Student: How can a binder cover a hydrophobic patch on exposed beta strands while accommodating the acidic side chains around it? That is the problem posed by this target, a type II restriction endonuclease NgoFVII C-terminal B3-like DNA-binding domain-containing protein from Eubacteriales.

Target sequence: MATTGDFFTVELQDVHLNWGTVSSDGLRNRHPDEVYIPIHMDVATRLCLFNDGTEFTVHGQNFRVKATGTQGTTAVYGKNLTSANGLRPLGRYLKGGLNATPGDIVQVEWLSDTEVEISLI

Starting 69-residue minibinder: MDEELRRELQRRAEELGLTESTTRIAAAAFDILLESFSREGIRDPREKRAGMARILRRALALNRRRAAQ

Predicted starting complex, target first:
Amino acid sequence: MATTGDFFTVELQDVHLNWGTVSSDGLRNRHPDEVYIPIHMDVATRLCLFNDGTEFTVHGQNFRVKATGTQGTTAVYGKNLTSANGLRPLGRYLKGGLNATPGDIVQVEWLSDTEVEISLI
Amino acid sequence: MDEELRRELQRRAEELGLTESTTRIAAAAFDILLESFSREGIRDPREKRAGMARILRRALALNRRRAAQ
């Protein structure tokens, strides 16, 4: 389970910062601040990031993130780190706060069992 | 050549006084950068060192934020 000092790093691509214009069910236009940080399978298994599992506050911010989607043969691991309380806060933070663009490398580090820091590295 | 750059990152992190934790984060980020450059066909060590410098600047800022807390 993820705890103090655990971390992962990942490169943000265009798709992560521009999650498309239509939701996966095709019924809603996506806002530009609807973004995600990808969680590779090796990270998800190492840190036990189950889909719709633990919510983590983002240090210095007033929103939480969680693992969502599914991956792996048992489909218990999340594949995307997304906003837990609304669709837009993570995008506002990455794009507006950190000025993230495709090619940037983000680090997600656990400061405790329930808090992460998310910054460009 | 990339192994030499990884050793250079470790040396520069040590010179900057980065913690072991922050150094590991910087090293992981540099591995990602090198993989990205490989996919794009970028082999120039000057571009790789520029990326290293950017990573180390950001790592130093992270280190200082934590020291202030």

Tutor: Every structure and binding outcome here is predicted, and none is measured. Binder helix 2 lies across target F7, I105 and I121 and reaches E11, while helix 3 offers arginines to target D104, E109 and E117. Each variant is compared with the parent, the best design so far.

Student: What does T22→I/E40→K do? Neither helix 2 residue keeps steady contact with the target.

Tutor: It ranks lower, so the parent stays. Its placement on the target is uncertain, and the contacts don't explain why.

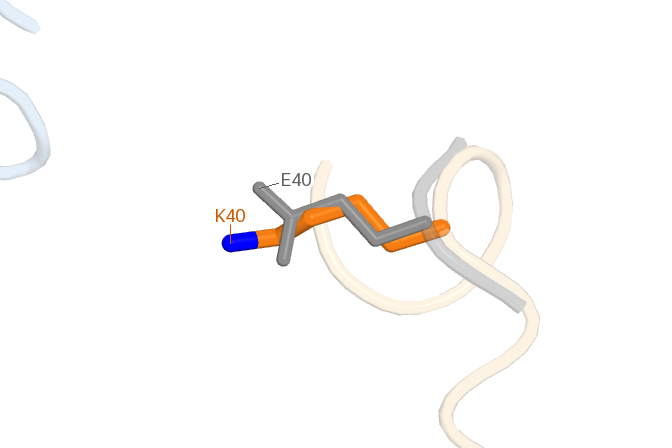
E40→K on the parent's pose, with no target residue near enough to draw; close-ups show old side chains gray, new ones orange and target residues blue. The close-ups each come from a single predicted structure, whose polar contacts are dashed; only those that persist from model to model count as bonds in the text.

Student: And I25→P/I32→T in helix 2? I25 rests against target F7, Q107 and I121, and I32 against T9, V10, E11 and I105.

Tutor: Predicted binding is much weaker, with no reliable pose. Proline probably disturbs the helix and removes hydrophobic packing, though the two mutations aren't separated here.

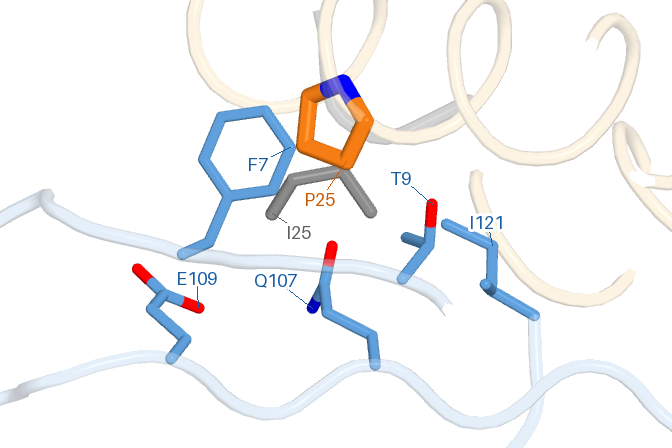
I25→P beside target F7, T9, Q107, E109 and I121.

Student: What about R39→Q/Q69→R? R39 in helix 2 forms a salt bridge with target E11, and terminal Q69 hydrogen-bonds to target H59.

Tutor: The variant is far inferior by the score and cannot be placed confidently. Neutral glutamine can't keep the salt bridge, which may contribute.

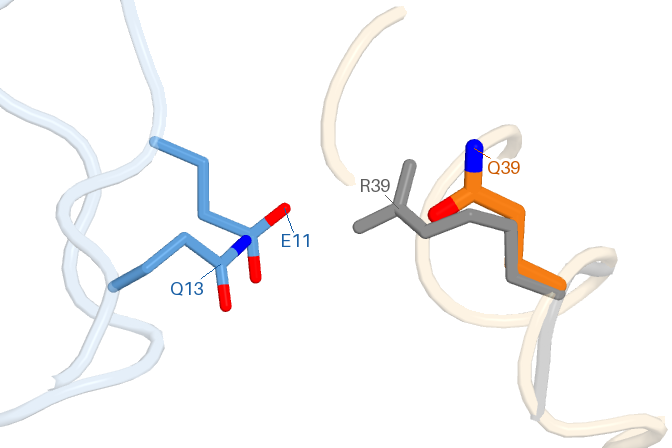
R39→Q on the parent's pose, with target E11 and Q13.

Student: In E14→D/A59→V, helix 1's E14 has no lasting target contact, and helix 3's A59 grazes target I121. What happens?

Tutor: It ranks far lower, without a dependable pose. The contacts explain little, but both replacements favor helices less, so the fold may suffer.

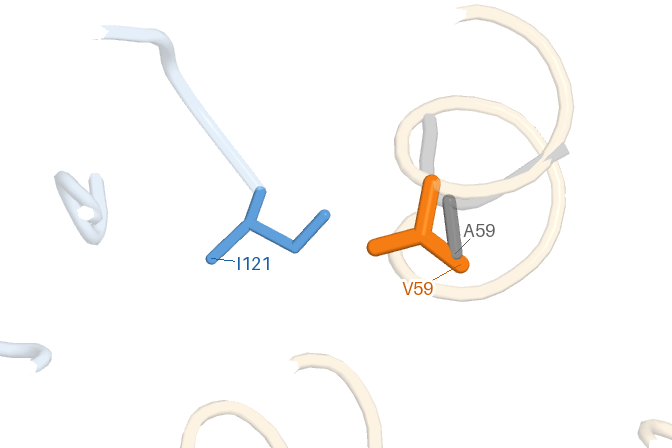
A59→V on the parent's pose, with target I121.

Student: R24→L/A59→W changes that same alanine, along with helix 2's R24, which leans on target F7. How does it fare?

Tutor: The pair is expected to reduce affinity sharply, and no clear binding mode emerges. Leucine may lack arginine's reach, or tryptophan may crowd its neighbors.

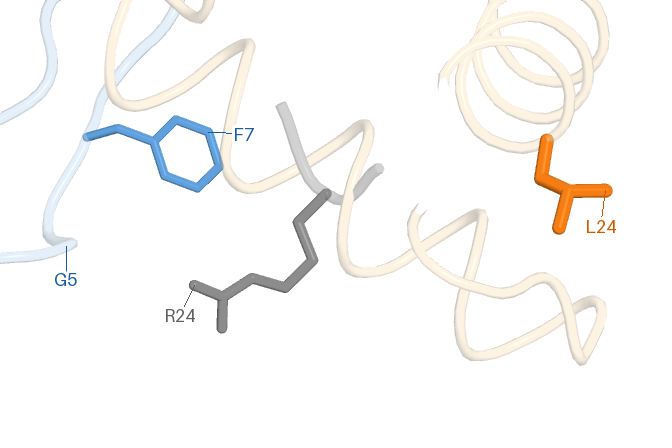
R24→L on the parent's pose, with target G5 and F7.

Student: And E15→R/R65→E? E15 in helix 1 has no steady target partner, while R65 in helix 3 pairs with target E117.

Tutor: Predicted binding is far weaker, and the docking is uncertain. Replacing a salt bridge with two facing acids is a likely cause.

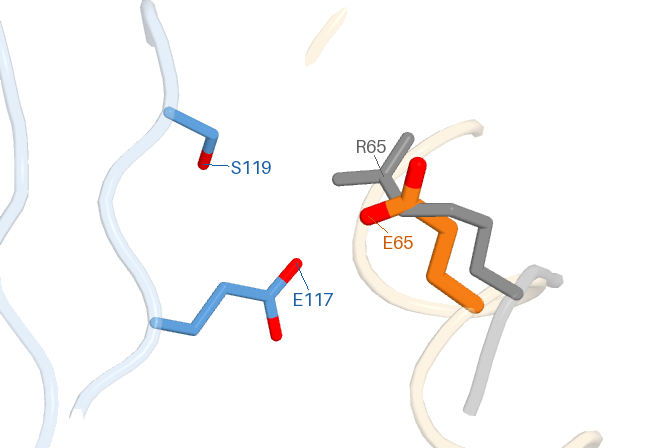
R65→E on the parent's pose, with target E117 and S119.

Student: What of R39→L/R66→M? R39 pairs with target E11, and helix 3's R66 with target E109 and E117.

Tutor: By the score it is greatly inferior, with no trustworthy pose. Hydrophobic side chains presumably leave those acids uncompensated.

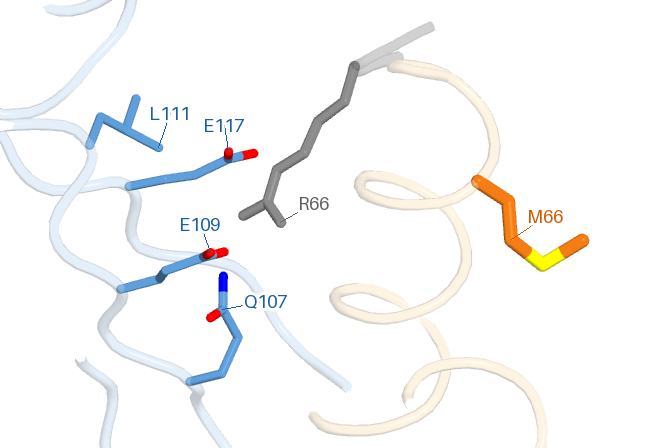
R66→M on the parent's pose, with target Q107, E109, L111 and E117.

Student: How about I32→T/Q69→N? I32 covers target T9, V10, E11 and I105, and Q69 bonds to target H59.

Tutor: It ranks far higher and becomes the parent. T32 hydrogen-bonds to target T9 while still touching V10, E11 and I105, whereas N69 lets go of H59. The binder's A28 backbone also bonds to T9, L33 takes over from A29 against I105, and E40 comes near the like-charged target E11. Threonine's hydroxyl and methyl plausibly suit this partly polar spot, although neither mutation is tested alone.

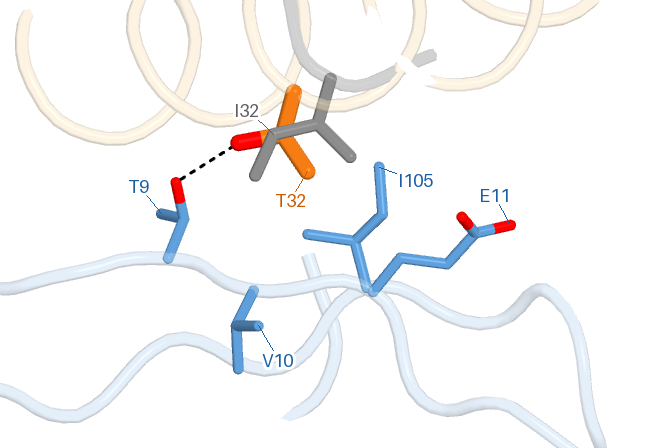
I32→T among target T9, V10, E11 and I105.

Student: What does A26→V/S36→T do in helix 2? A26 brushes target I121, and S36 hydrogen-bonds to target E11.

Tutor: It is expected to reduce affinity greatly. V26 has no steady target contact, yet T36 keeps the bond and nestles against E11, so the contacts hardly explain the drop. Two more beta-branched residues may strain the helix.

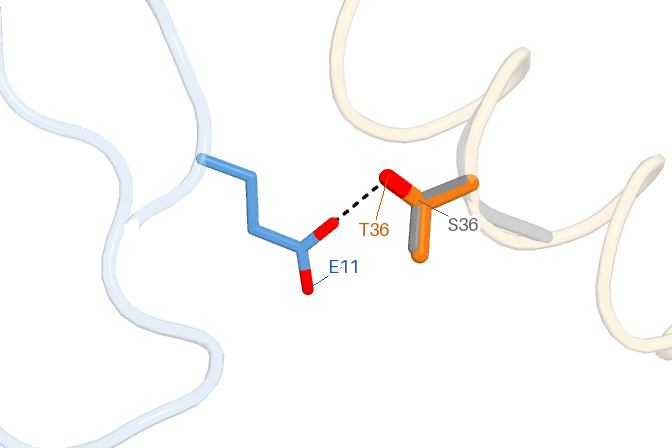
S36→T beside target E11.

Student: And S21→K/R65→T? S21 in helix 2 only just reaches target E109, and R65 pairs with target E117.

Tutor: This variant ranks much lower. K21 gains a salt bridge to E109, while T65 loses E117. The new pairing apparently cannot replace the old, though lysine could carry its own cost.

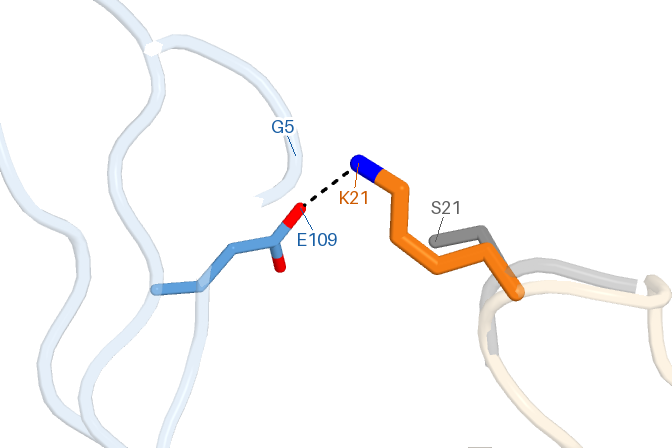
S21→K with target G5 and E109.

Student: In helix 3, I55 touches target I121, while R58 pairs with target D104 and lies along L120 and I121. What follows from I55→S/R58→H?

Tutor: Much weaker predicted binding, with no settled pose. Serine offers little hydrophobic surface and histidine is shorter and mostly neutral, so both packing and charge pairing probably suffer.

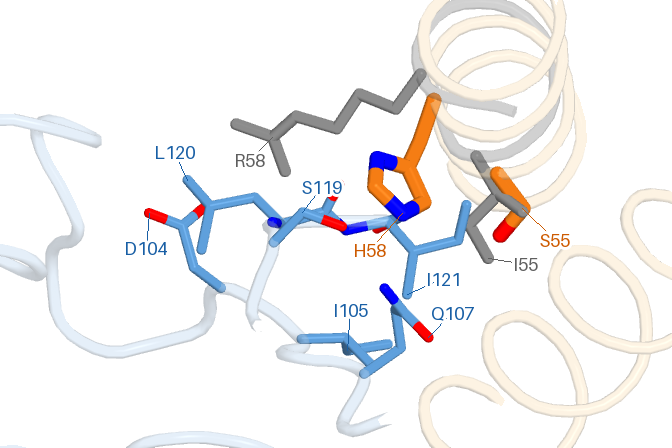
I55→S/R58→H on the parent's pose, with target D104, I105, Q107, S119, L120 and I121.

Student: What about R24→M/A28→Q? Both helix 2 residues sit against target F7, and A28's backbone bonds to target T9.

Tutor: It is far inferior by the score, and its placement is unresolved. Glutamine may not fit where alanine approaches the strand so closely, and losing R24 may also matter.

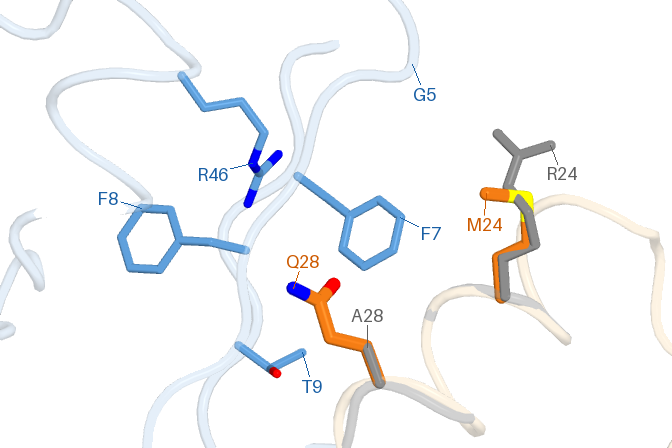
R24→M/A28→Q on the parent's pose, with target G5, F7, F8, T9 and R46.

Student: And L33→H/R66→K? L33 in helix 2 covers target I105, and R66 bridges target E109 and E117.

Tutor: Together they are expected to reduce affinity substantially. H33 scarcely meets I105, K66 holds only E109, and binder S36 loses its bond to target E11. Histidine is probably too polar here, and lysine may span two acids less readily than arginine.

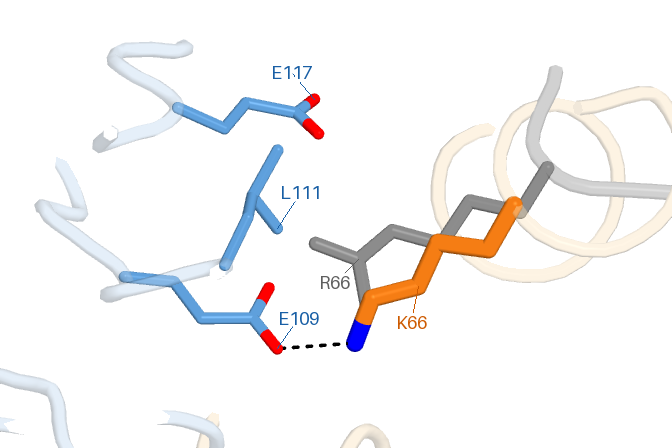
R66→K with target E109, L111 and E117.

Student: How does M1→D/E40→K fare? Terminal M1 has no steady target contact, and E40 sits near target E11.

Tutor: Predicted binding is stronger, and both mutations pass into the new parent. D1 stays unengaged, while K40 forms a salt bridge with E11. Turning repulsion into attraction is the likely reason, though D1 could contribute. The earlier variant with E40→K ranks lower, but it also carries T22→I, and its parent lacks this close approach to E11.

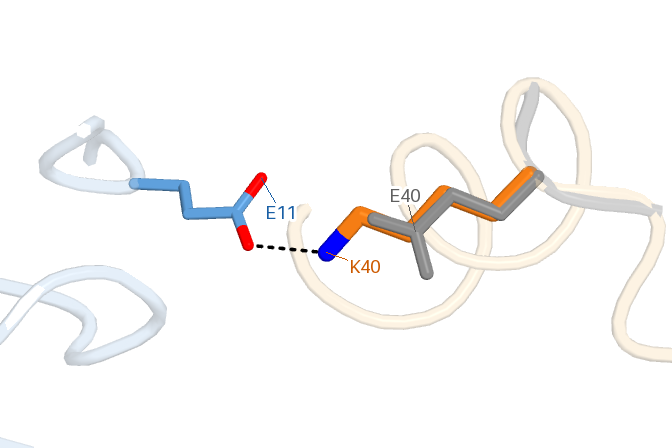
E40→K beside target E11.

Student: What about S36→N/R58→I? S36 bonds to target E11, and R58 engages target D104, L120 and I121.

Tutor: It ranks far lower, with no convincing pose. Isoleucine cannot form a salt bridge with D104, and asparagine may not reproduce serine's bonding geometry.

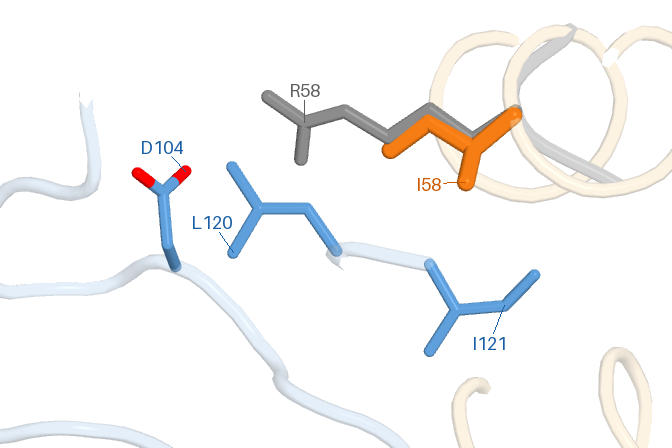
R58→I on the parent's pose, with target D104, L120 and I121.

Student: And R58→K/L62→Y? R58 has those same partners, and L62 in helix 3 lightly contacts target Q107, E117 and S119.

Tutor: Predicted binding is much weaker, and the complex is not confidently modelled. Charge alone may be insufficient at position 58, or tyrosine may be too bulky at 62.

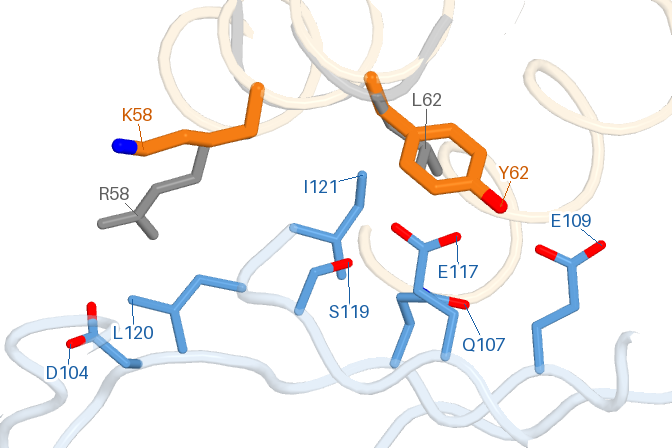
R58→K/L62→Y on the parent's pose, with target D104, Q107, E109, E117, S119, L120 and I121.

Student: Which design is best overall?

Tutor: The one carrying M1→D/I32→T/E40→K/Q69→N. It is far superior to the start by the score, and its interface is confidently predicted.

Final sequence: DDEELRRELQRRAEELGLTESTTRIAAAAFDTLLESFSRKGIRDPREKRAGMARILRRALALNRRRAAN

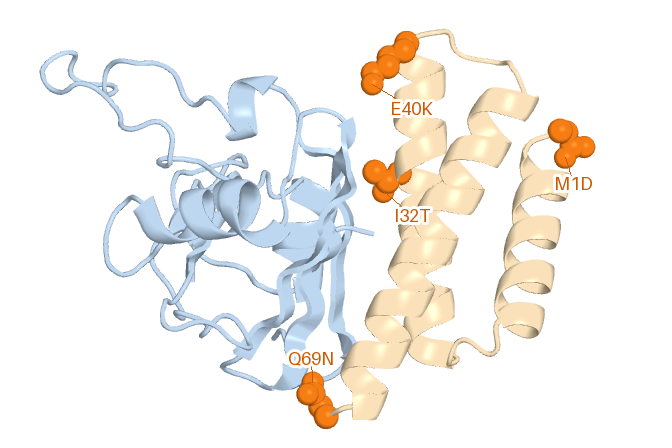
The final complex, with the target pale blue, the binder pale orange and side chains that differ from the start as orange spheres.

Student: So what does this target want from a binder?

Tutor: Since the mutations come in pairs, individual preferences are inferences. The predictions favor a snug, largely hydrophobic center: binder R24, I25 and a small A28 on target F7, binder L33 on target I105, and binder I25, A29 and I55 on target I121. Beside it they favor small hydroxyl side chains, with T32 bonding to target T9 and S36 to target E11.

Around the rim they favor long, positive side chains facing the target's acids: R39 and K40 for E11, R58 for D104, R65 for E117, and R66 for both E109 and E117. Every variant that replaces one of these arginines ranks far lower, even with lysine. The predictions also argue against proline in helix 2, polar replacements at 33 and 55, and added bulk at 28, 59 or 62.